# Reshaping an antibody Fv against phosphoglycolate phosphatase

A lysine on a helix of bacterial phosphoglycolate phosphatase lies where the heavy chain (HC) and light chain (LC) of this antibody Fv meet the target, offering both a charged tip and a hydrocarbon stem. All structures and binding changes described here come from computation, and none has been checked by experiment.

Target: MLKNILFDFDGVILDSMPIRDFGFREIFKKFPQEQVEKLIEFHRKNGGLSRFVKIKYFFEEIRGEKISEEKILEIANTFSQIMKNELANKKYLIGQTLEFLKESNHNLHIVSGSEEKELQFLCEQLEISHLFISIHGSPTPKGKLVAELIEKQKYKKAETILIGDSINDYEASFENGIEFYGYNNSELQKFKYLTSFDPIWKLS

Starting Fv: VH: QVQLVQSGAEVKKPGSSVKVSCKASGGILGAYAIGWVRQAPGQGLEWMGVIYPIFGMADYPQRFQGRVTITADESTATAYMELRSLRSDDTAVYYCARGSLYDYGPYQYDYWGQGTLVTVSS VL: DIQMTQSPSSLSASVGDRVTITCRASDMDDYYYNWYQHKPGEAPKLLIYSTDYLETGVPSRFSGSGSGTDFTLTINNLQPEDFATYYCQQQGYLHSSFGGGTKVEIK

A model of the two together, with the target as the first chain:
Amino acid sequence: MLKNILFDFDGVILDSMPIRDFGFREIFKKFPQEQVEKLIEFHRKNGGLSRFVKIKYFFEEIRGEKISEEKILEIANTFSQIMKNELANKKYLIGQTLEFLKESNHNLHIVSGSEEKELQFLCEQLEISHLFISIHGSPTPKGKLVAELIEKQKYKKAETILIGDSINDYEASFENGIEFYGYNNSELQKFKYLTSFDPIWKLS
Amino acid sequence: QVQLVQSGAEVKKPGSSVKVSCKASGGILGAYAIGWVRQAPGQGLEWMGVIYPIFGMADYPQRFQGRVTITADESTATAYMELRSLRSDDTAVYYCARGSLYDYGPYQYDYWGQGTLVTVSS
Amino acid sequence: DIQMTQSPSSLSASVGDRVTITCRASDMDDYYYNWYQHKPGEAPKLLIYSTDYLETGVPSRFSGSGSGTDFTLTINNLQPEDFATYYCQQQGYLHSSFGGGTKVEIK
Repeated sequence: MLKNILFDFDGVILDSMPIRDFGFREIFKKFPQEQVEKLIEFHRKNGGLSRFVKIKYFFEEIRGEKISEEKILEIANTFSQIMKNELANKKYLIGQTLEFLKESNHNLHIVSGSEEKELQFLCEQLEISHLFISIHGSPTPKGKLVAELIEKQKYKKAETILIGDSINDYEASFENGIEFYGYNNSELQKFKYLTSFDPIWKLS
Repeated sequence: QVQLVQSGAEVKKPGSSVKVSCKASGGILGAYAIGWVRQAPGQGLEWMGVIYPIFGMADYPQRFQGRVTITADESTATAYMELRSLRSDDTAVYYCARGSLYDYGPYQYDYWGQGTLVTVSS
Repeated sequence: DIQMTQSPSSLSASVGDRVTITCRASDMDDYYYNWYQHKPGEAPKLLIYSTDYLETGVPSRFSGSGSGTDFTLTINNLQPEDFATYYCQQQGYLHSSFGGGTKVEIK
């Protein structure tokens, strides 16, 4: 009997891909458009990879330039600032996920690769924090977040699932011996996969 | 469980090369940075470099430039470290380690291989 | 490249003691500062990541702290299994650097 559900945030609760596309286009708007489009293509294929890896890719792979640690940090901070205003818009909440969260009596948690304090603040701004028992993010890696949560809450692995939109979510599930369900990413259809939350209700 | 399994111990002559393998038991390498660290007898840990398998890029500290090549094969989920022009002071235990590329900031090496002893005797 | 200066190089302590190990980075940026335990015949083990986050399965008697360029690992209530060498590490986005190590010997 399913009791506990761990959610990824990006692509599961908030449809953040269009917002992140905007962020990358904005910070790199002074560069040739064809180079920026190559970055957007890489970003869309690799939605779960950190923005630091994507910035490194833009300069070192697309532009053929070395980039310093300090410059990566500066650009990443600018990206985050641009994103802040756009991410706090309720129109990007994924409607069917939100409906499930509001109706569920499961133990609900967020485990995300996003920076934890920024994520918690964002969830307050989106007025969804109250739906979750706890909200967890980086710098703790997702697999460790899951492990620590299960241990702290004394959850049974057989009663716990992780719903995510990236391979990183699958790996966190695998490391912890809990069931994974893919969502909102056709690349994950080779795993157990949700197009709606009806199957989750049947597990309850 | 995630495991990094390294190839076995090797004995080498000065001037030769060694190639150590590091296989991820989960079958997935592209989500991680794979770093290489060694420890010579009586010495501390020494970072040798890193590879980002998702685009095949490697970075090395200055002291290993030209002697170390780090590669990865996604199809076998295996990373490799080759150290050339071996000297007796390259005798060490060589470790691979991984860090997630999905984190907000820099990563940490959370899982390590068991180590590979390379002995270089003249 | 960043240099990590770790002190002391060794120390001896009794079971139950509190020990403190320090590291200083040669440069300051938004890097991760991690601590590892290394015992003979074993792979290094992550203890603390990002200055003060405790790795899963690590006893709560271990803690990290620091800011700027100065970082500290503290072991409260030292146990016999804590005999090991401890390393700090600065992890950047491109490169990594380890401190020289601190050998902790239990009397």

Numbering runs sequentially along each chain, and antibody residues are marked HC or LC. The lysine, target Lys56, initially pairs with HC Asp59 and rests against HC Tyr52, HC Met57 and LC Leu94. Each round edits the parent sequence, the best design so far, and is compared with it.

## Round 1: HC Leu101→His/Tyr102→Thr, LC Gly92→Tyr/Leu94→Asn

On a quick computational pass, these swaps seem to hurt binding badly. In the parent sequence, HC Leu101 and Tyr102 in CDR-H3 cover target Val53, Gly48, Leu49 and Asn168. LC Leu94 reaches target Ile72, while LC Gly92 skims Glu69. The variant cannot be placed reliably, so lost hydrophobic packing is only a plausible cause.

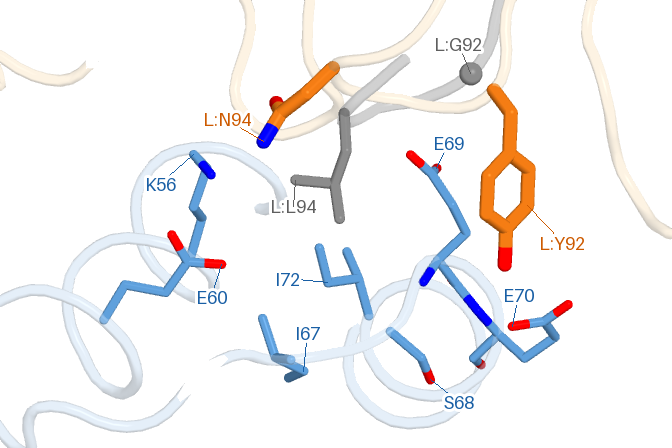
LC Leu94→Asn/Gly92→Tyr overlaid on the parent pose near target Lys56, Glu69 and Ile72, with old side chains gray, new ones orange and target residues blue. In every panel, a dashed line is a polar contact in that particular model; the discussion ignores those that don't recur across predictions.

## Round 2: HC Ile28→Arg/Tyr104→Arg

Upon these swaps, the complex is predicted to form far less readily. HC Ile28 normally lies against target Ile167, Tyr170 and Glu171, and HC Tyr104 hydrogen-bonds to target Arg51 and Glu118. The new geometry is uncertain, but an arginine beside Arg51 might be repelled despite the nearby glutamates.

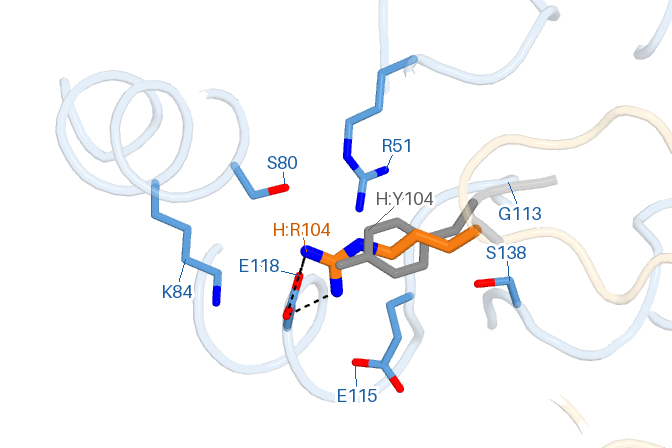
HC Tyr104→Arg with target Arg51, Glu115 and Glu118.

## Round 3: HC Tyr32→Leu/Leu101→Thr/Asp103→Val, LC Tyr49→Arg

This set yields a much looser binder in the model. HC Tyr32 and Asp103 only graze the target, but HC Leu101 contacts target Val53, and the framework residue LC Tyr49 lies along the target's Pro139–Pro141 loop, hydrogen-bonding to Thr140. Aromatic rings suit proline surfaces, which may explain part of the loss, though no dependable structure emerges.

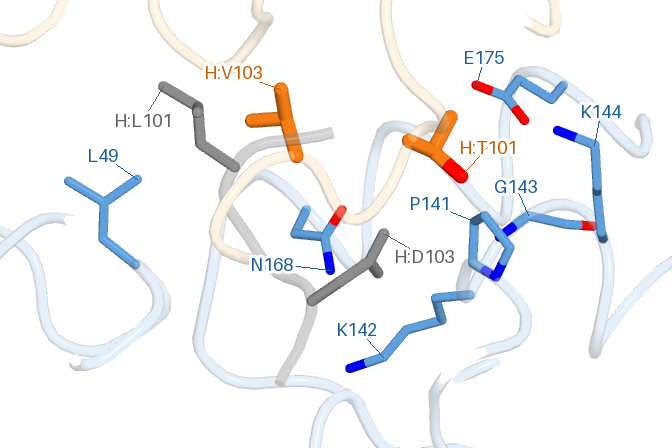
HC Asp103→Val/Leu101→Thr overlaid on the parent pose near target Leu49, Pro141 and Lys142.

## Round 4: HC Ile28→Thr/Phe55→Ile/Gly105→Ser

Predicted affinity increases, and this variant becomes the parent sequence. HC Ile55 in CDR-H2 keeps the phenylalanine's contacts with target Phe42, Val53 and Tyr57 and adds Lys56, suggesting that a branched aliphatic group also fits this patch. HC Thr28 gives up the isoleucine's packing, and HC position 105 trades a faint contact with target Phe52 for one with Pro139. These contacts do not reveal which swap helps.

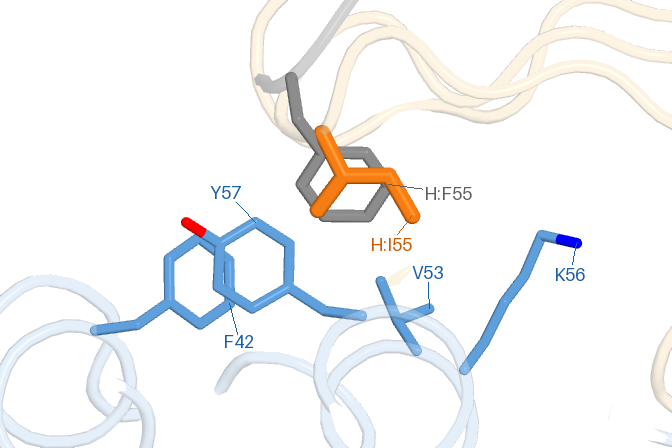
HC Phe55→Ile among target Phe42, Val53, Lys56 and Tyr57.

## Round 5: HC Thr28→Ile/Ser105→Gly

In the calculations, this double reversion appears to compromise binding severely, leaving no trustworthy pose. Only HC Ile55 now differs from the start, so the previous gain seems to need HC Thr28, HC Ser105 or both. Neither makes a firm target contact in the parent sequence, so the contacts leave this unexplained.

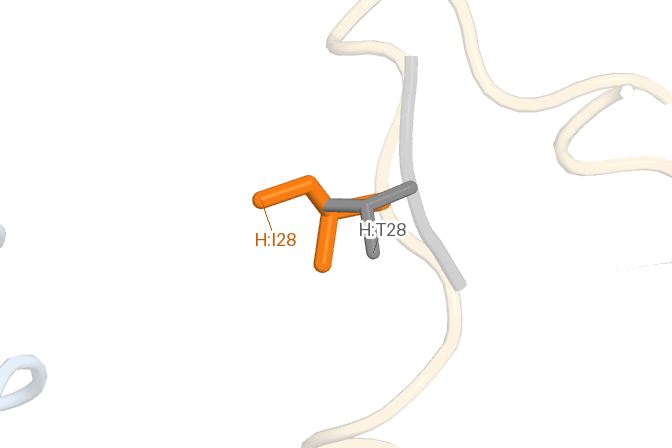
HC Thr28→Ile overlaid on the parent pose, with no target residue near enough to draw.

## Round 6: LC Tyr31→Asp/His95→Asn

Modelled binding after these swaps is sharply reduced. LC Asn95 hydrogen-bonds to target Glu69, as the histidine's backbone does, while LC Asp31 loses the tyrosine's light touch on that residue. HC Ile55 also slips off target Val53 and Lys56. Adding negative charge near Glu69 may be unfavorable.

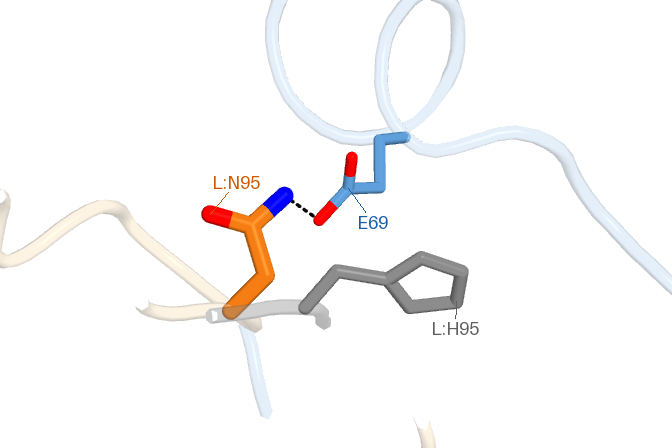
LC His95→Asn beside target Glu69.

## Round 7: HC Tyr104→Ala, LC Tyr49→Thr

A first look at the prediction suggests that this pair greatly hurts binding. In the parent sequence, HC Tyr104 rests on target Gly113, and LC Tyr49 engages Thr140 and Pro141. Neither replacement holds a steady contact, and LC Tyr53 loses target Pro139. The short side chains probably cannot span the gaps that the rings fill.

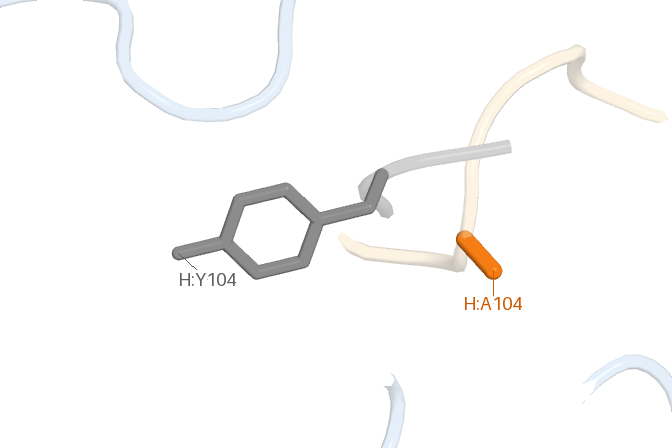
HC Tyr104→Ala with the parent overlaid on the new pose and no target residue near enough to draw.

## Round 8: HC Tyr52→Phe/Tyr102→Phe/Ser105→Arg, LC Tyr93→His

With these swaps, the complex is expected to form much less readily. HC Tyr52 and Tyr102, on target Lys56 and on Gly48 and Asn168 respectively, lose their hydroxyls, while HC position 105 gains bulk near Pro139. Histidine may poorly replace LC Tyr93 against target Phe52, Ile72 and Leu73, but the variant's placement is unresolved and no swap is isolated.

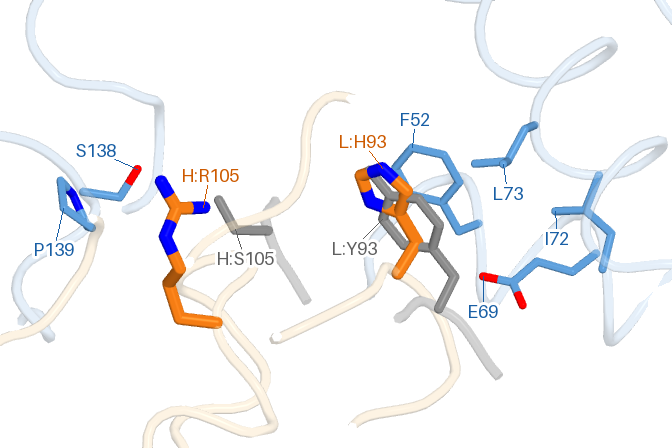
LC Tyr93→His and HC Ser105→Arg with target Phe52, Ile72, Leu73 and Pro139.

## Round 9: HC Ile54→Ser/Asp59→Tyr, LC Tyr49→Trp/Ser50→Met

Applied to the parent sequence, these swaps yield a far looser predicted binder with no settled orientation. They remove HC Ile54's hydrophobic side chain from target Leu49 and HC Asp59's salt bridge to Lys56. The larger LC residues might also crowd the target's Pro139 loop, where tyrosine and serine already make contact.

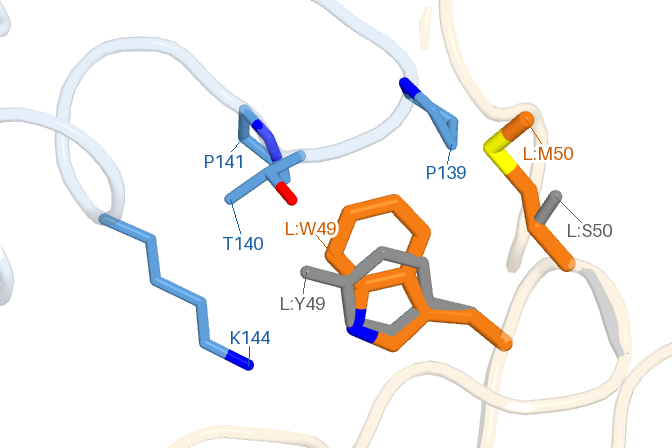
LC Tyr49→Trp/Ser50→Met overlaid on the parent pose near target Pro139, Thr140 and Pro141.

## Round 10: HC Tyr52→Glu/Leu101→Ile, LC Glu55→Tyr/Leu94→Lys

Computed affinity decreases steeply, and the new contacts cannot be assigned. Tyrosine cannot reproduce LC Glu55's salt bridge to target Lys144, and LC Lys94 would put positive charge where leucine meets Lys56. The HC swaps may also disturb packing against target Lys56 and Val53.

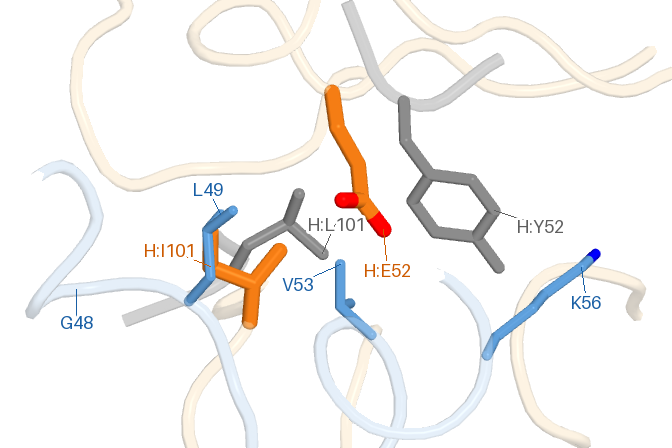
HC Leu101→Ile/Tyr52→Glu with target Leu49, Val53 and Lys56.

## Round 11: HC Ile55→Asp, LC Tyr93→Val

According to the model, this pair appears to weaken binding greatly. No clear pose results, but chemistry suggests two costs. HC Asp55 brings charge to the hydrophobic patch around target Phe42 and Val53, and LC Val93 offers less surface than tyrosine to Phe52, Ile72 and Leu73.

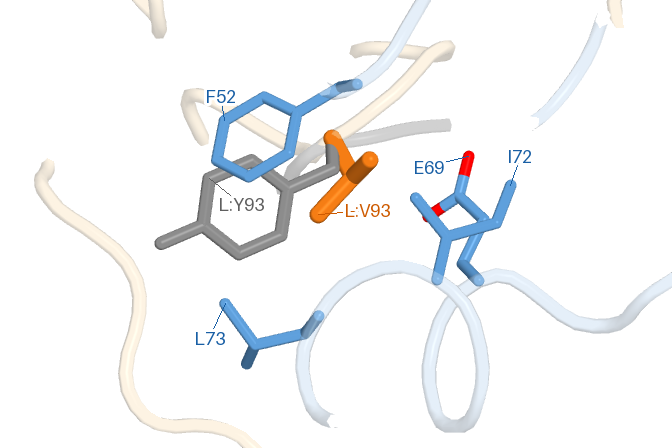
LC Tyr93→Val with target Phe52, Glu69, Ile72 and Leu73.

## Round 12: HC Ala31→Gly/Met57→Thr, LC Glu55→Asp/His95→Thr

Predicted binding after these swaps is tentatively improved, and all four enter the parent sequence. LC Asp55 preserves the salt bridge to target Lys144, and LC Thr95 keeps the backbone hydrogen bond to Glu69. HC Gly31 still brushes target Leu49, while HC Thr57 retains packing against Glu61 but not Glu60. Conserved polar contacts may explain why the swaps are tolerated, but not the gain.

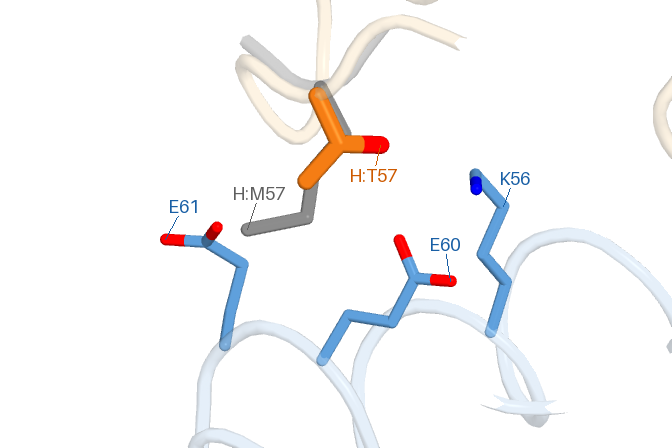
HC Met57→Thr with target Lys56, Glu60 and Glu61.

## Round 13: LC Tyr31→Ser/Leu94→Pro

On a quick pass, this pair seems to hurt modelled binding. LC Leu94 contacts target Lys56, Ser68, Glu69 and Ile72, whereas proline reaches only Glu69. The backbone hydrogen bond also disappears, consistent with proline's missing amide hydrogen. LC Ser31 has less contact with Glu69 than tyrosine does, and LC Tyr93 loses target Ile72 and Leu73.

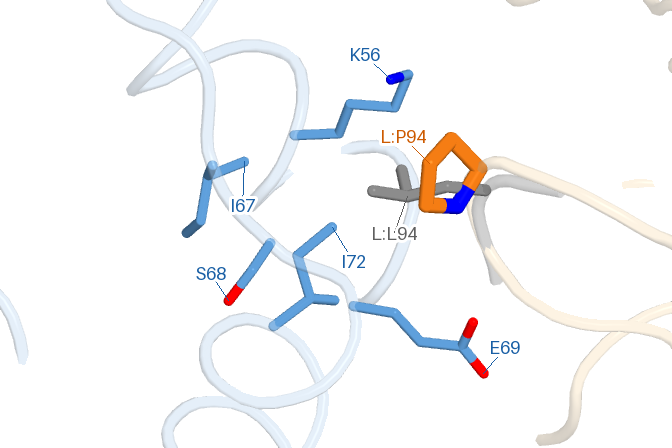
LC Leu94→Pro with target Lys56, Ser68, Glu69 and Ile72.

## Round 14: LC Tyr32→His/Leu94→Phe

Upon these swaps, the complex is predicted to form more readily, and both are kept. LC Phe94 retains target Lys56, Ile72 and the backbone bond to Glu69, giving up Ser68 while adding Phe52 and Val53. LC His32 grazes target Pro139, where the tyrosine has no stable contact in the parent sequence. Elsewhere, HC Tyr104 gains target Phe52 and LC Tyr31 loses Glu69, among other shifts. Fuller hydrophobic packing is a plausible cause, though neither swap is tested alone.

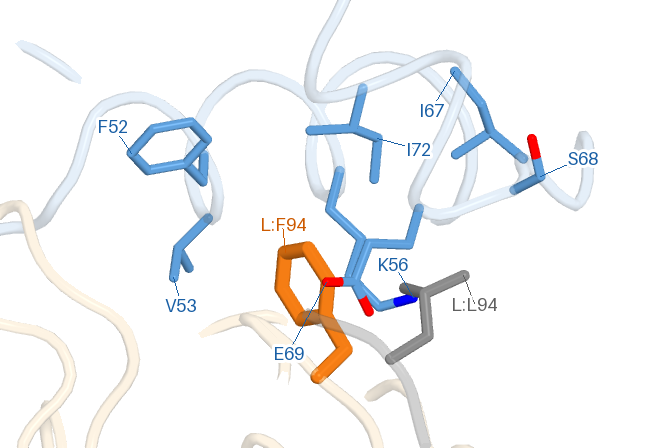
LC Leu94→Phe with target Phe52, Val53, Lys56, Glu69 and Ile72.

## What this target wants from a binder

The best design combines rounds 4, 12 and 14. It has a confidently modelled interface and is predicted to bind far better than the start.

Final Fv: VH: QVQLVQSGAEVKKPGSSVKVSCKASGGTLGGYAIGWVRQAPGQGLEWMGVIYPIIGTADYPQRFQGRVTITADESTATAYMELRSLRSDDTAVYYCARGSLYDYSPYQYDYWGQGTLVTVSS VL: DIQMTQSPSSLSASVGDRVTITCRASDMDDYHYNWYQHKPGEAPKLLIYSTDYLDTGVPSRFSGSGSGTDFTLTINNLQPEDFATYYCQQQGYFTSSFGGGTKVEIK

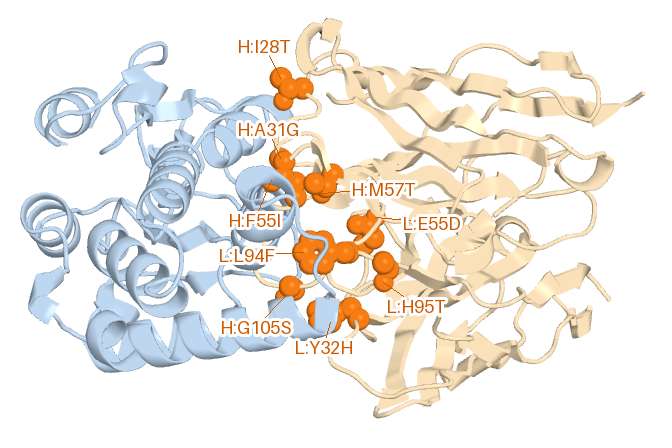
The final complex, with the target pale blue, the binder pale orange and side chains that differ from the start as orange spheres.

The predictions favor hydrophobic cover for target Phe42, Phe52, Val53 and Ile72, supplied by aliphatic HC Ile54, Ile55 and Leu101 and aromatic LC Tyr93 and Phe94. They favor tyrosines against the target's loops at HC 102, HC 104 and LC 49, and small polar residues at HC 28 and HC 105. Acids at HC 59 and LC 55 pair with target Lys56 and Lys144, while the CDR-L3 backbone holds Glu69.

The predictions disfavor charge on the hydrophobic patches, shrinking the well-packed tyrosines, removing those acids and placing proline at LC 94. Because every round combines swaps, each of these preferences remains an inference.